The target was a sporulation protein from Bacillales, possibly a single domain of it. Its binding site ran from a helix near the N terminus, and the loop following it, to a neighbouring patch of strands and loops. The binder was an 89-residue minibinder that met this surface with two helices.

Target sequence: MMLLKYALKMGIGLIKAKIIFEKNAFEPGDIIEGRLELTGGMVPLKVKRYDIDLVDYNISNLNESIINSHSVICSFVLNAIERKEVPFRLDIPEQIGSKNYMAAARILLENDQVLTAESLLQITVKE

Starting binder sequence: DIDPEEKKRKKFRRKKYLKQYLKSLRKIRILERVAREEKDEAIEKAKANPDKADYYIDEFLKVIYFYYAFVRDLYEKIEDYYELYEALQ

Co-folded model of the target and the binder:
Amino acid sequence: MMLLKYALKMGIGLIKAKIIFEKNAFEPGDIIEGRLELTGGMVPLKVKRYDIDLVDYNISNLNESIINSHSVICSFVLNAIERKEVPFRLDIPEQIGSKNYMAAARILLENDQVLTAESLLQITVKE
Amino acid sequence: DIDPEEKKRKKFRRKKYLKQYLKSLRKIRILERVAREEKDEAIEKAKANPDKADYYIDEFLKVIYFYYAFVRDLYEKIEDYYELYEALQ
Repeated sequence: MMLLKYALKMGIGLIKAKIIFEKNAFEPGDIIEGRLELTGGMVPLKVKRYDIDLVDYNISNLNESIINSHSVICSFVLNAIERKEVPFRLDIPEQIGSKNYMAAARILLENDQVLTAESLLQITVKE
Repeated sequence: DIDPEEKKRKKFRRKKYLKQYLKSLRKIRILERVAREEKDEAIEKAKANPDKADYYIDEFLKVIYFYYAFVRDLYEKIEDYYELYEALQ
């Protein structure tokens, strides 16, 4: 089936990813607790690694924009249509400003493709 | 009034999400083209081998099923990118 071959090359129908927070508003020094929800696509695929980064929206350079990261090396297979949730924790530094930030997930698959998921969050400094 | 440097940073990030939005739309167009090509191929095979016509048509119905599943997944991503794009106005 050529449709499936094209979809796999384009990273479609592999795995879907969504970031879910326990709460939507945080303060400096908080711990972001959440889970990465993975939903299997049309074929079984192994997840080799996932990274969840706390990202400062106000910095255009990606490497400089990452405030903290949580990285997991793994070897689980996500079957077709299967749902799996993996927990994560991200520390928010105490010296952080009031602005919108983002959690950005990167999921490395066995076919060397990288899936991404992003979710906005707000950190508010009381003053 | 918005800080001029913050406005430039928002514009840069908005361009990023717009690019991902457009890339996802292009993927839908590619899938549509491939599905149409597989339809035409299935019809040609069914005409050339009438004894197996039901087999070829049944295989193409699987293509239709996957096409709609993939397009739905892409529209979910398109909605996410558009929300991020709008959040940065």

All structures and binding outcomes described here were computational predictions, not assay results. Each trial made one or more replacements in the binder and was compared with the running best, initially the starting design.

In trial 1, L31F/F66Y/L84E ranked worse. Binder L31 had rested against target L3, A7 and M10, binder F66 against target M1 and M42, and binder L84 against target L120. The variant could not be placed reliably, so its new contacts were unknown. Added bulk, a hydroxyl or a charge could each have disturbed these nonpolar contacts. The starting design was retained.

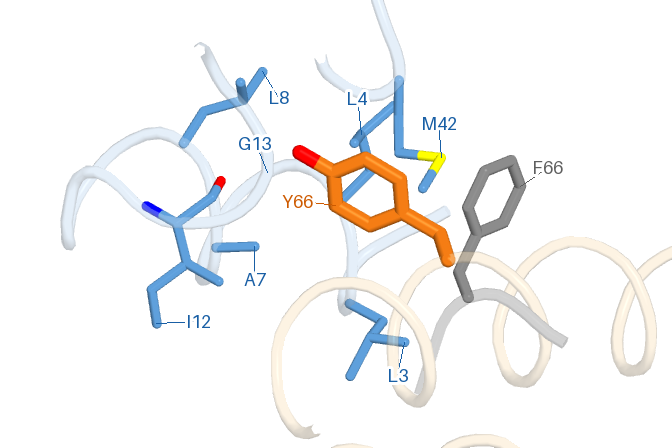
F66Y near target L3, L4, I12 and M42, with the old side chain in gray, the new one in orange and target residues in blue. Here and below, any dashes link polar atoms that lie close in one sampled model; the text goes by what most predictions agree on, which may be fewer bonds.

Trial 2 tested E38I/F70I/D73A, and the modelled interface deteriorated, again leaving the binding geometry uncertain. Binder E38 had hydrogen-bonded to the backbone of target M2 and L3, and binder D73 had formed a salt bridge with target K16. Isoleucine and alanine side chains can do neither. Binder F70 had covered target L3, L4, A7, I12, G13 and M42, a broad patch for an isoleucine to fill. Any of these changes might have been responsible, and none was kept.

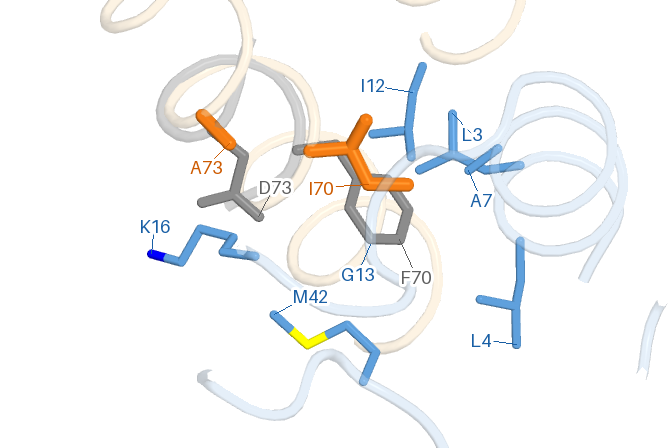
F70I and D73A beside target L3, L4, A7, I12, G13, K16 and M42.

The single replacement R9N, in trial 3, was predicted to stabilize the complex. The arginine had touched target N58 and hydrogen-bonded to its backbone. Asparagine preserved both interactions and also reached target S60. A short amide may have fitted this polar loop more closely than a long, flexible cation. The variant became the running best.

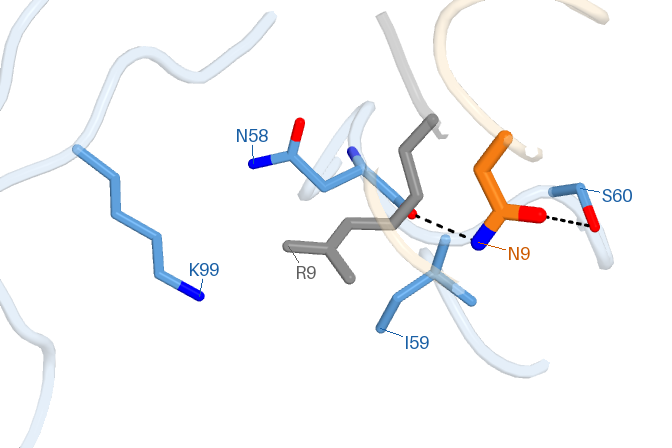
R9N alongside target N58, I59, S60 and K99.

With R13W/D73E/L84M in trial 4, computed binding went up. Binder R13 had lain against target Y57 and hydrogen-bonded to the backbone of Y57 and I59. Tryptophan maintained these interactions while spreading onto target V55, L62, S65 and M102, as suits a large ring system that also carries a hydrogen-bond donor. Binder E73 still touched target K16, though without the salt bridge, and gained contact with target I12 and a hydrogen bond to the G13 backbone. Binder M84 met target L120 as leucine had. The individual contributions were not separated, and all three replacements were carried forward.

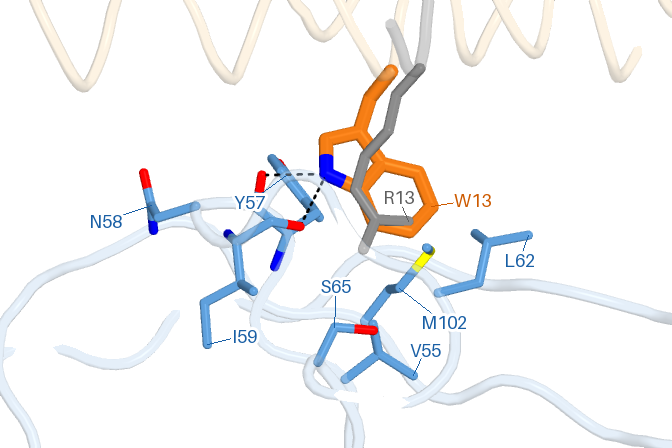
R13W among target V55, Y57, I59, L62, S65 and M102.

Trial 5 introduced F12A/V34I/Y67F, which left the ranking about the same. Binder F12 had contacted only target S60, and alanine made no persistent contact. Isoleucine at binder position 34 occupied the same patch as valine, on target M2, L3 and Y6, and either ring at position 67 merely grazed target L3. Binder W13 lost its contact with target V55 and its bond to the I59 backbone, with no evident net cost. The running best was unchanged.

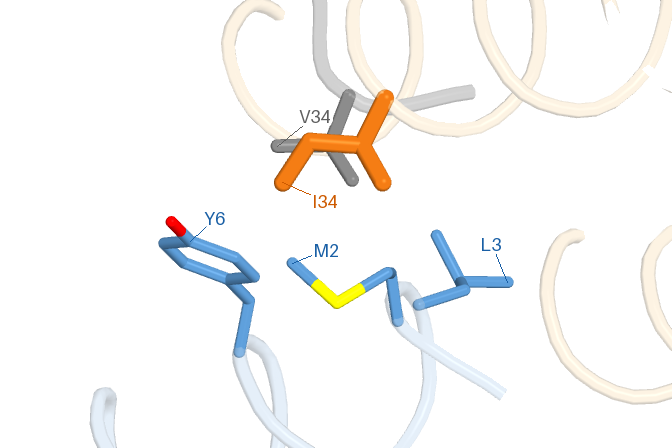
V34I against target M2, L3 and Y6.

In trial 6, W13N was predicted to be damaging and was not adopted. Asparagine retained the hydrogen bond to the backbone of target Y57, but lost the bond to I59 and all of the packing against target V55, Y57, L62, S65 and M102. Nearby, binder N9 lost its hydrogen bond to target S60. Because this was the only replacement, it supported the view that position 13 needed the broad surface of tryptophan as well as a donor.

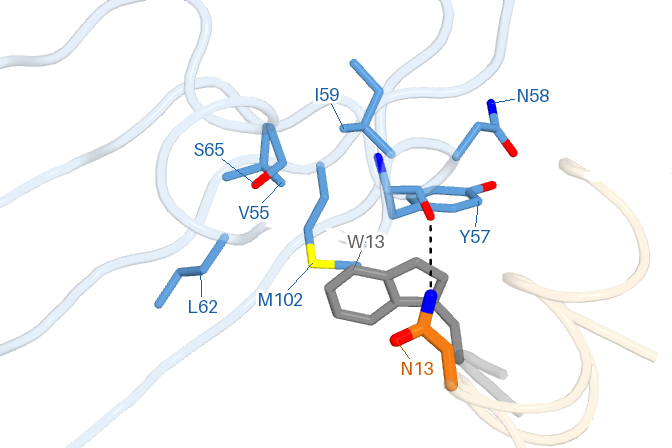
W13N with target V55, Y57, I59, L62, S65 and M102.

E38D, the subject of trial 7, was predicted to be tolerated, with no clear gain or loss. Like glutamate, aspartate touched target M2 and hydrogen-bonded to the backbone of M2 and L3. Target L3 gained contact with binder A35 and lost it with binder V63. A carboxylate suits the exposed backbone NH groups at the start of a helix, and either length apparently served. The running best kept E38.

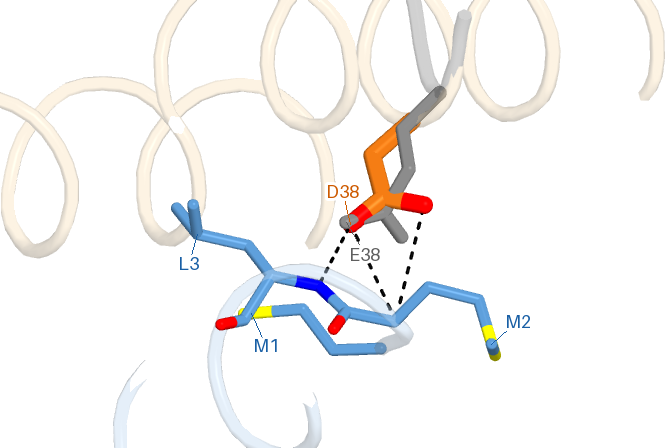
E38D next to target M1, M2 and L3.

Trial 8 made the replacement E73K, and computed binding went down sharply. Binder E73 had lain against target I12 and K16 and hydrogen-bonded to the G13 backbone. No dependable arrangement was found for the variant. Lysine cannot accept a hydrogen bond through its side chain and would bring a positive charge close to target K16, which plausibly explained the result. Glutamate was retained.

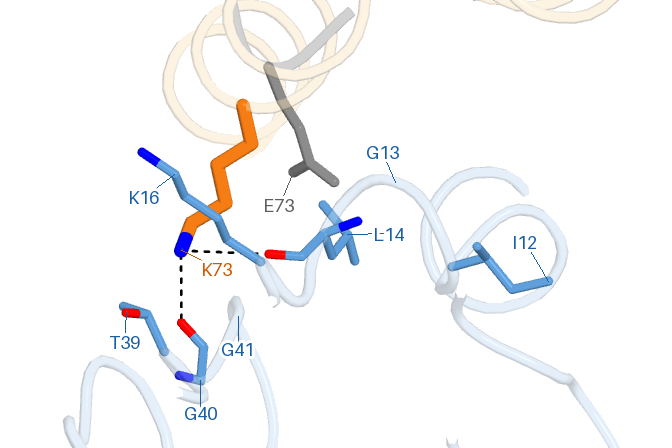
E73K in the vicinity of target I12, G13, L14 and K16.

Y17F/V34I/E38D ranked better in trial 9. Binder Y17, which in the running best lay against target E118, gave way to a phenylalanine resting on target Y57 and M102. Losing the hydroxyl may have let the ring settle on this less polar surface. Binder I34 reproduced the contacts of valine, and binder D38 kept the backbone hydrogen bonds while adding contact with target M1. Elsewhere, binder K77 switched its backbone partner from target G11 to T116, and binder K16 lost a salt bridge with target E118. V34I and E38D had appeared in neutral trials, which pointed toward Y17F, but that replacement was never tested alone. All three entered the running best.

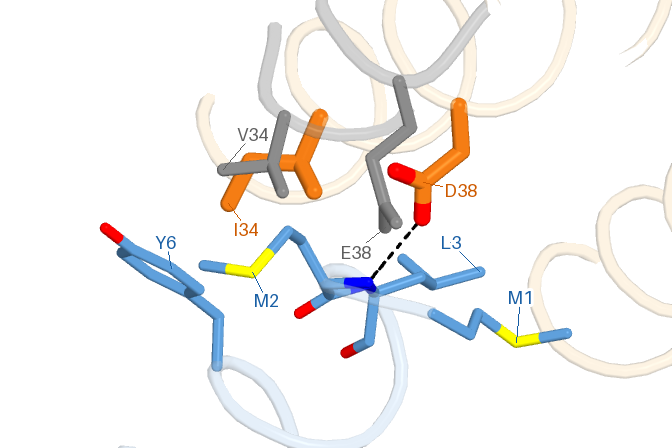
E38D and V34I facing target M1, M2, L3 and Y6.

For E59D/F66I/F70Y, in trial 10, the modelled interface deteriorated greatly, and the variant was discarded without a trustworthy picture of its contacts. Binder E59 had only brushed target M1, so the two phenylalanines were the likelier cause. Isoleucine at binder position 66 offered less surface to target M1 and M42. Tyrosine at binder position 70 would have brought a hydroxyl into the largely nonpolar patch around target L3, L4, A7 and I12.

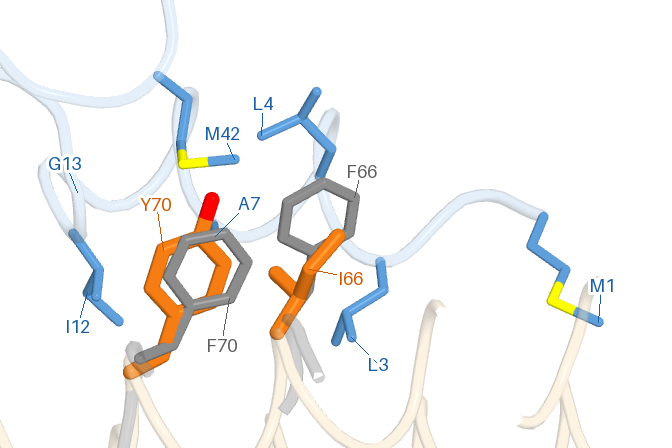
F70Y and F66I with target M1, L3, L4, A7, I12, G13 and M42.

Trial 11 combined F17L/I30D/Y67D, which was predicted to destabilize the complex severely. Leucine at binder position 17 lost the ring's packing on target Y57 and M102, keeping only marginal contact with M102 and L120. Aspartate at position 30 no longer engaged target M10, a poor partner for a charged group. Binder D67 did touch and hydrogen-bond to target Y6, but the binder as a whole shifted, and its N9 left target N58 and S60 for K99 and N100. The new contacts evidently did not compensate for those lost, and the running best stood.

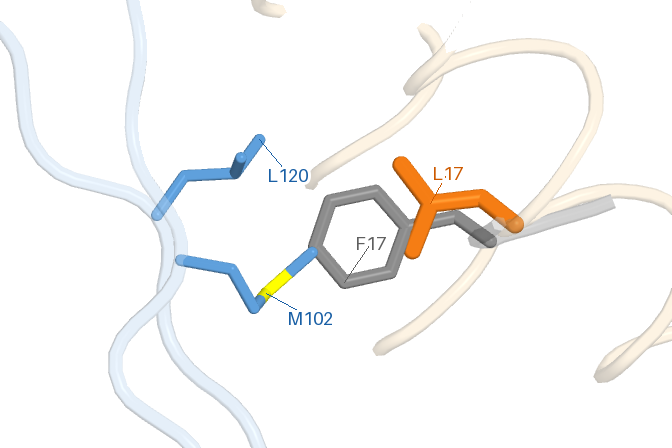
F17L near target M102 and L120.

In trial 12, N9H/I30L/F70T ranked far worse and was also set aside. Its position on the target was unresolved. Binder N9 had hydrogen-bonded to target N58 and S60, and binder I30 had touched target M10. Histidine and leucine might have altered those fits, but the most drastic change was at binder position 70, where a small, polar threonine could hardly cover the hydrophobic surface that phenylalanine had occupied.

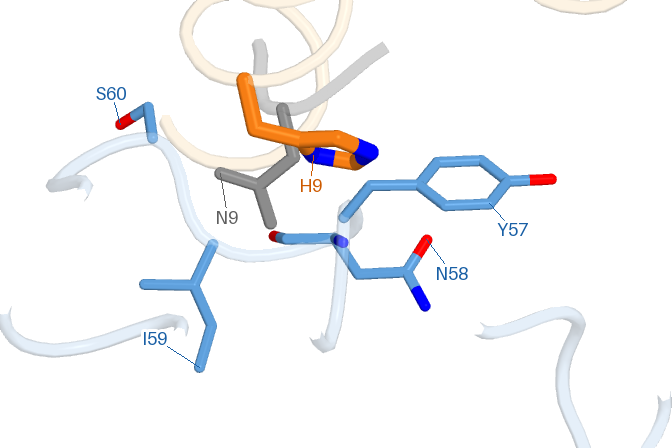
N9H beside target Y57, N58, I59 and S60.

K16Y/A42Y/M84L, in trial 13, was predicted to be advantageous. Binder Y16 lay against target L62 as lysine had, now offering a ring to the leucine. Binder A42 had made no lasting contact, whereas the longer tyrosine hydrogen-bonded to the backbone of target M1. Restoring leucine at binder position 84 preserved contact with target E118 and L120 and added M102. Binder K77 also gained a salt bridge with target E118, and binder A87 reached target L120. The benefit could not be assigned to one replacement, and the set became the running best.

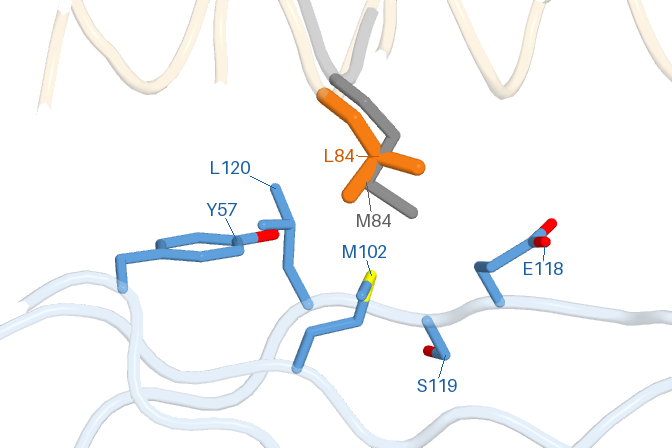
M84L with target Y57, M102, E118 and L120.

Trial 14 examined Y42W/F70L/L88D, for which computed binding went down steeply. Tryptophan at binder position 42 lost the hydrogen bond to target M1 and found no steady partner. Binder L70 still touched target L3, A7, I12 and M42, but no longer reached L4 or G13. Binder D88 scarcely met target Y57, on which leucine had rested, and the salt bridge from binder K77 to target E118 disappeared. Each replacement removed an interaction, so the cost may have been shared. None was carried forward.

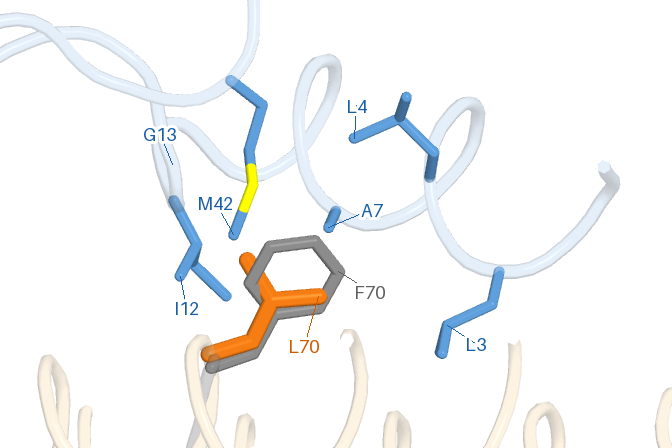
F70L among target L3, L4, A7, I12, G13 and M42.

F12A alone, in trial 15, was predicted to be highly damaging. Binder F12 by then spanned target S60, N61 and L62, whereas alanine touched only target I59. Binder N9 lost its hydrogen bond to target S60, and binder W13 lost its bond to target I59 and its contact with S65, although it gained M102. The same replacement had been part of a neutral set in trial 5, when the ring met only S60. Its importance therefore seemed to depend on context, growing as it covered more of the loop. Phenylalanine was kept.

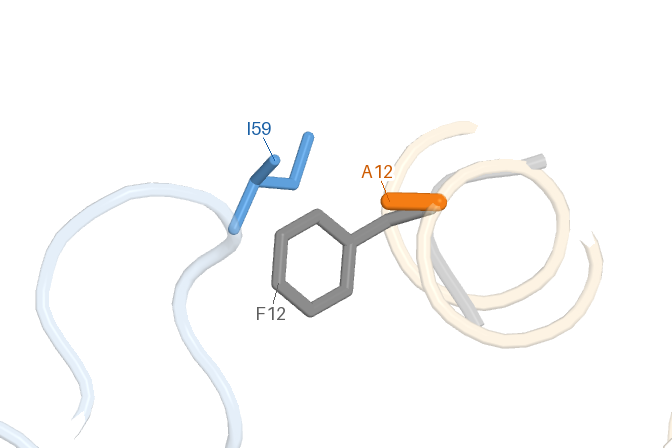
F12A next to target I59.

In trial 16, F12A/Y21I/K62L ranked worse, leaving the running best in place. Binder A12 made only a glancing contact with target S60, while binder Y16 and F17 lost target L62 and Y57, respectively. Neither residue at binder position 21 engaged the target, and both residues at binder position 62 only skimmed target M1. Removal of the F12 ring was the likely cause, though the contacts did not explain why the decline was smaller than with F12A alone.

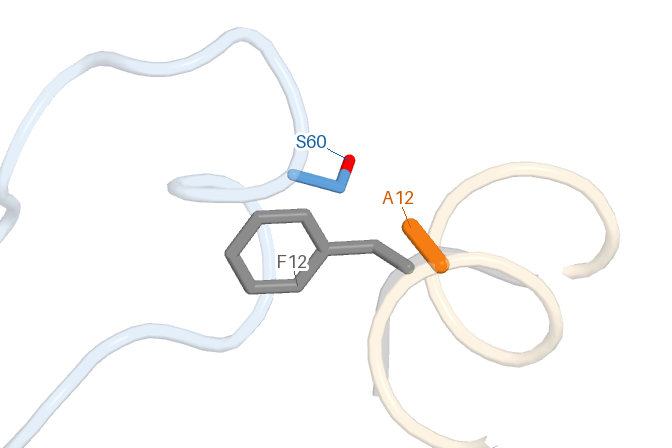
F12A next to target S60.

The best design overall was that of trial 13, which ranked far better than the start and had a confidently predicted interface. It carried R9N/R13W/K16Y/Y17F/V34I/E38D/A42Y/D73E, with position 84 returned to its original leucine.

Final binder sequence: DIDPEEKKNKKFWRKYFLKQYLKSLRKIRILERIAREDKDEYIEKAKANPDKADYYIDEFLKVIYFYYAFVRELYEKIEDYYELYEALQ

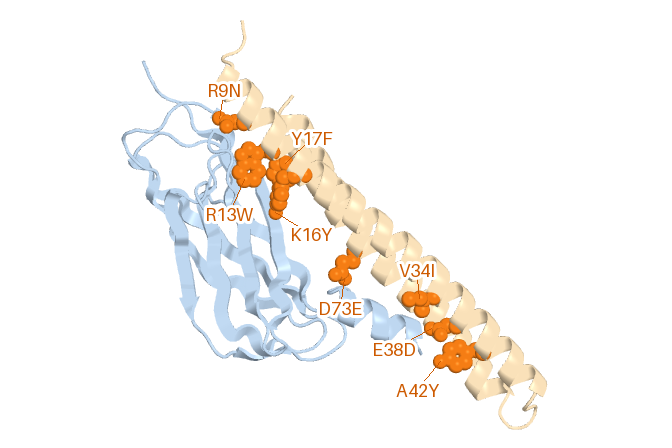
The final complex, with the target in pale blue, the binder in pale orange and side chains that differ from the start as orange spheres.

The predictions favored a binder that covered two largely hydrophobic regions. On the target's N-terminal helix and adjoining loops, binder F70 made the broadest contact, supported by F66 and the aliphatic I30, L31, I34 and L74. Every variant lacking F70 ranked worse, although each carried other replacements too. Around target Y57, L62, M102 and L120, the preferred side chains were aromatic at binder positions 12, 13, 16 and 17 and leucine at 84 and 88, with single replacements directly supporting W13 and F12.

Polar groups were favored where they met target backbone or an opposite charge: asparagine at binder position 9 for target N58 and S60, either acid at 38 for target M2 and L3, and glutamate at 73 beside target G13 and K16. Binder Y42, E76 and K77 added polar links to target M1, K16 and E118, respectively. The predictions argued most clearly against small residues at binder positions 12 and 13 in the developed interface and against lysine at 73. Less directly, they disfavored replacing F70 or putting acids at the hydrophobic positions 30, 84 and 88.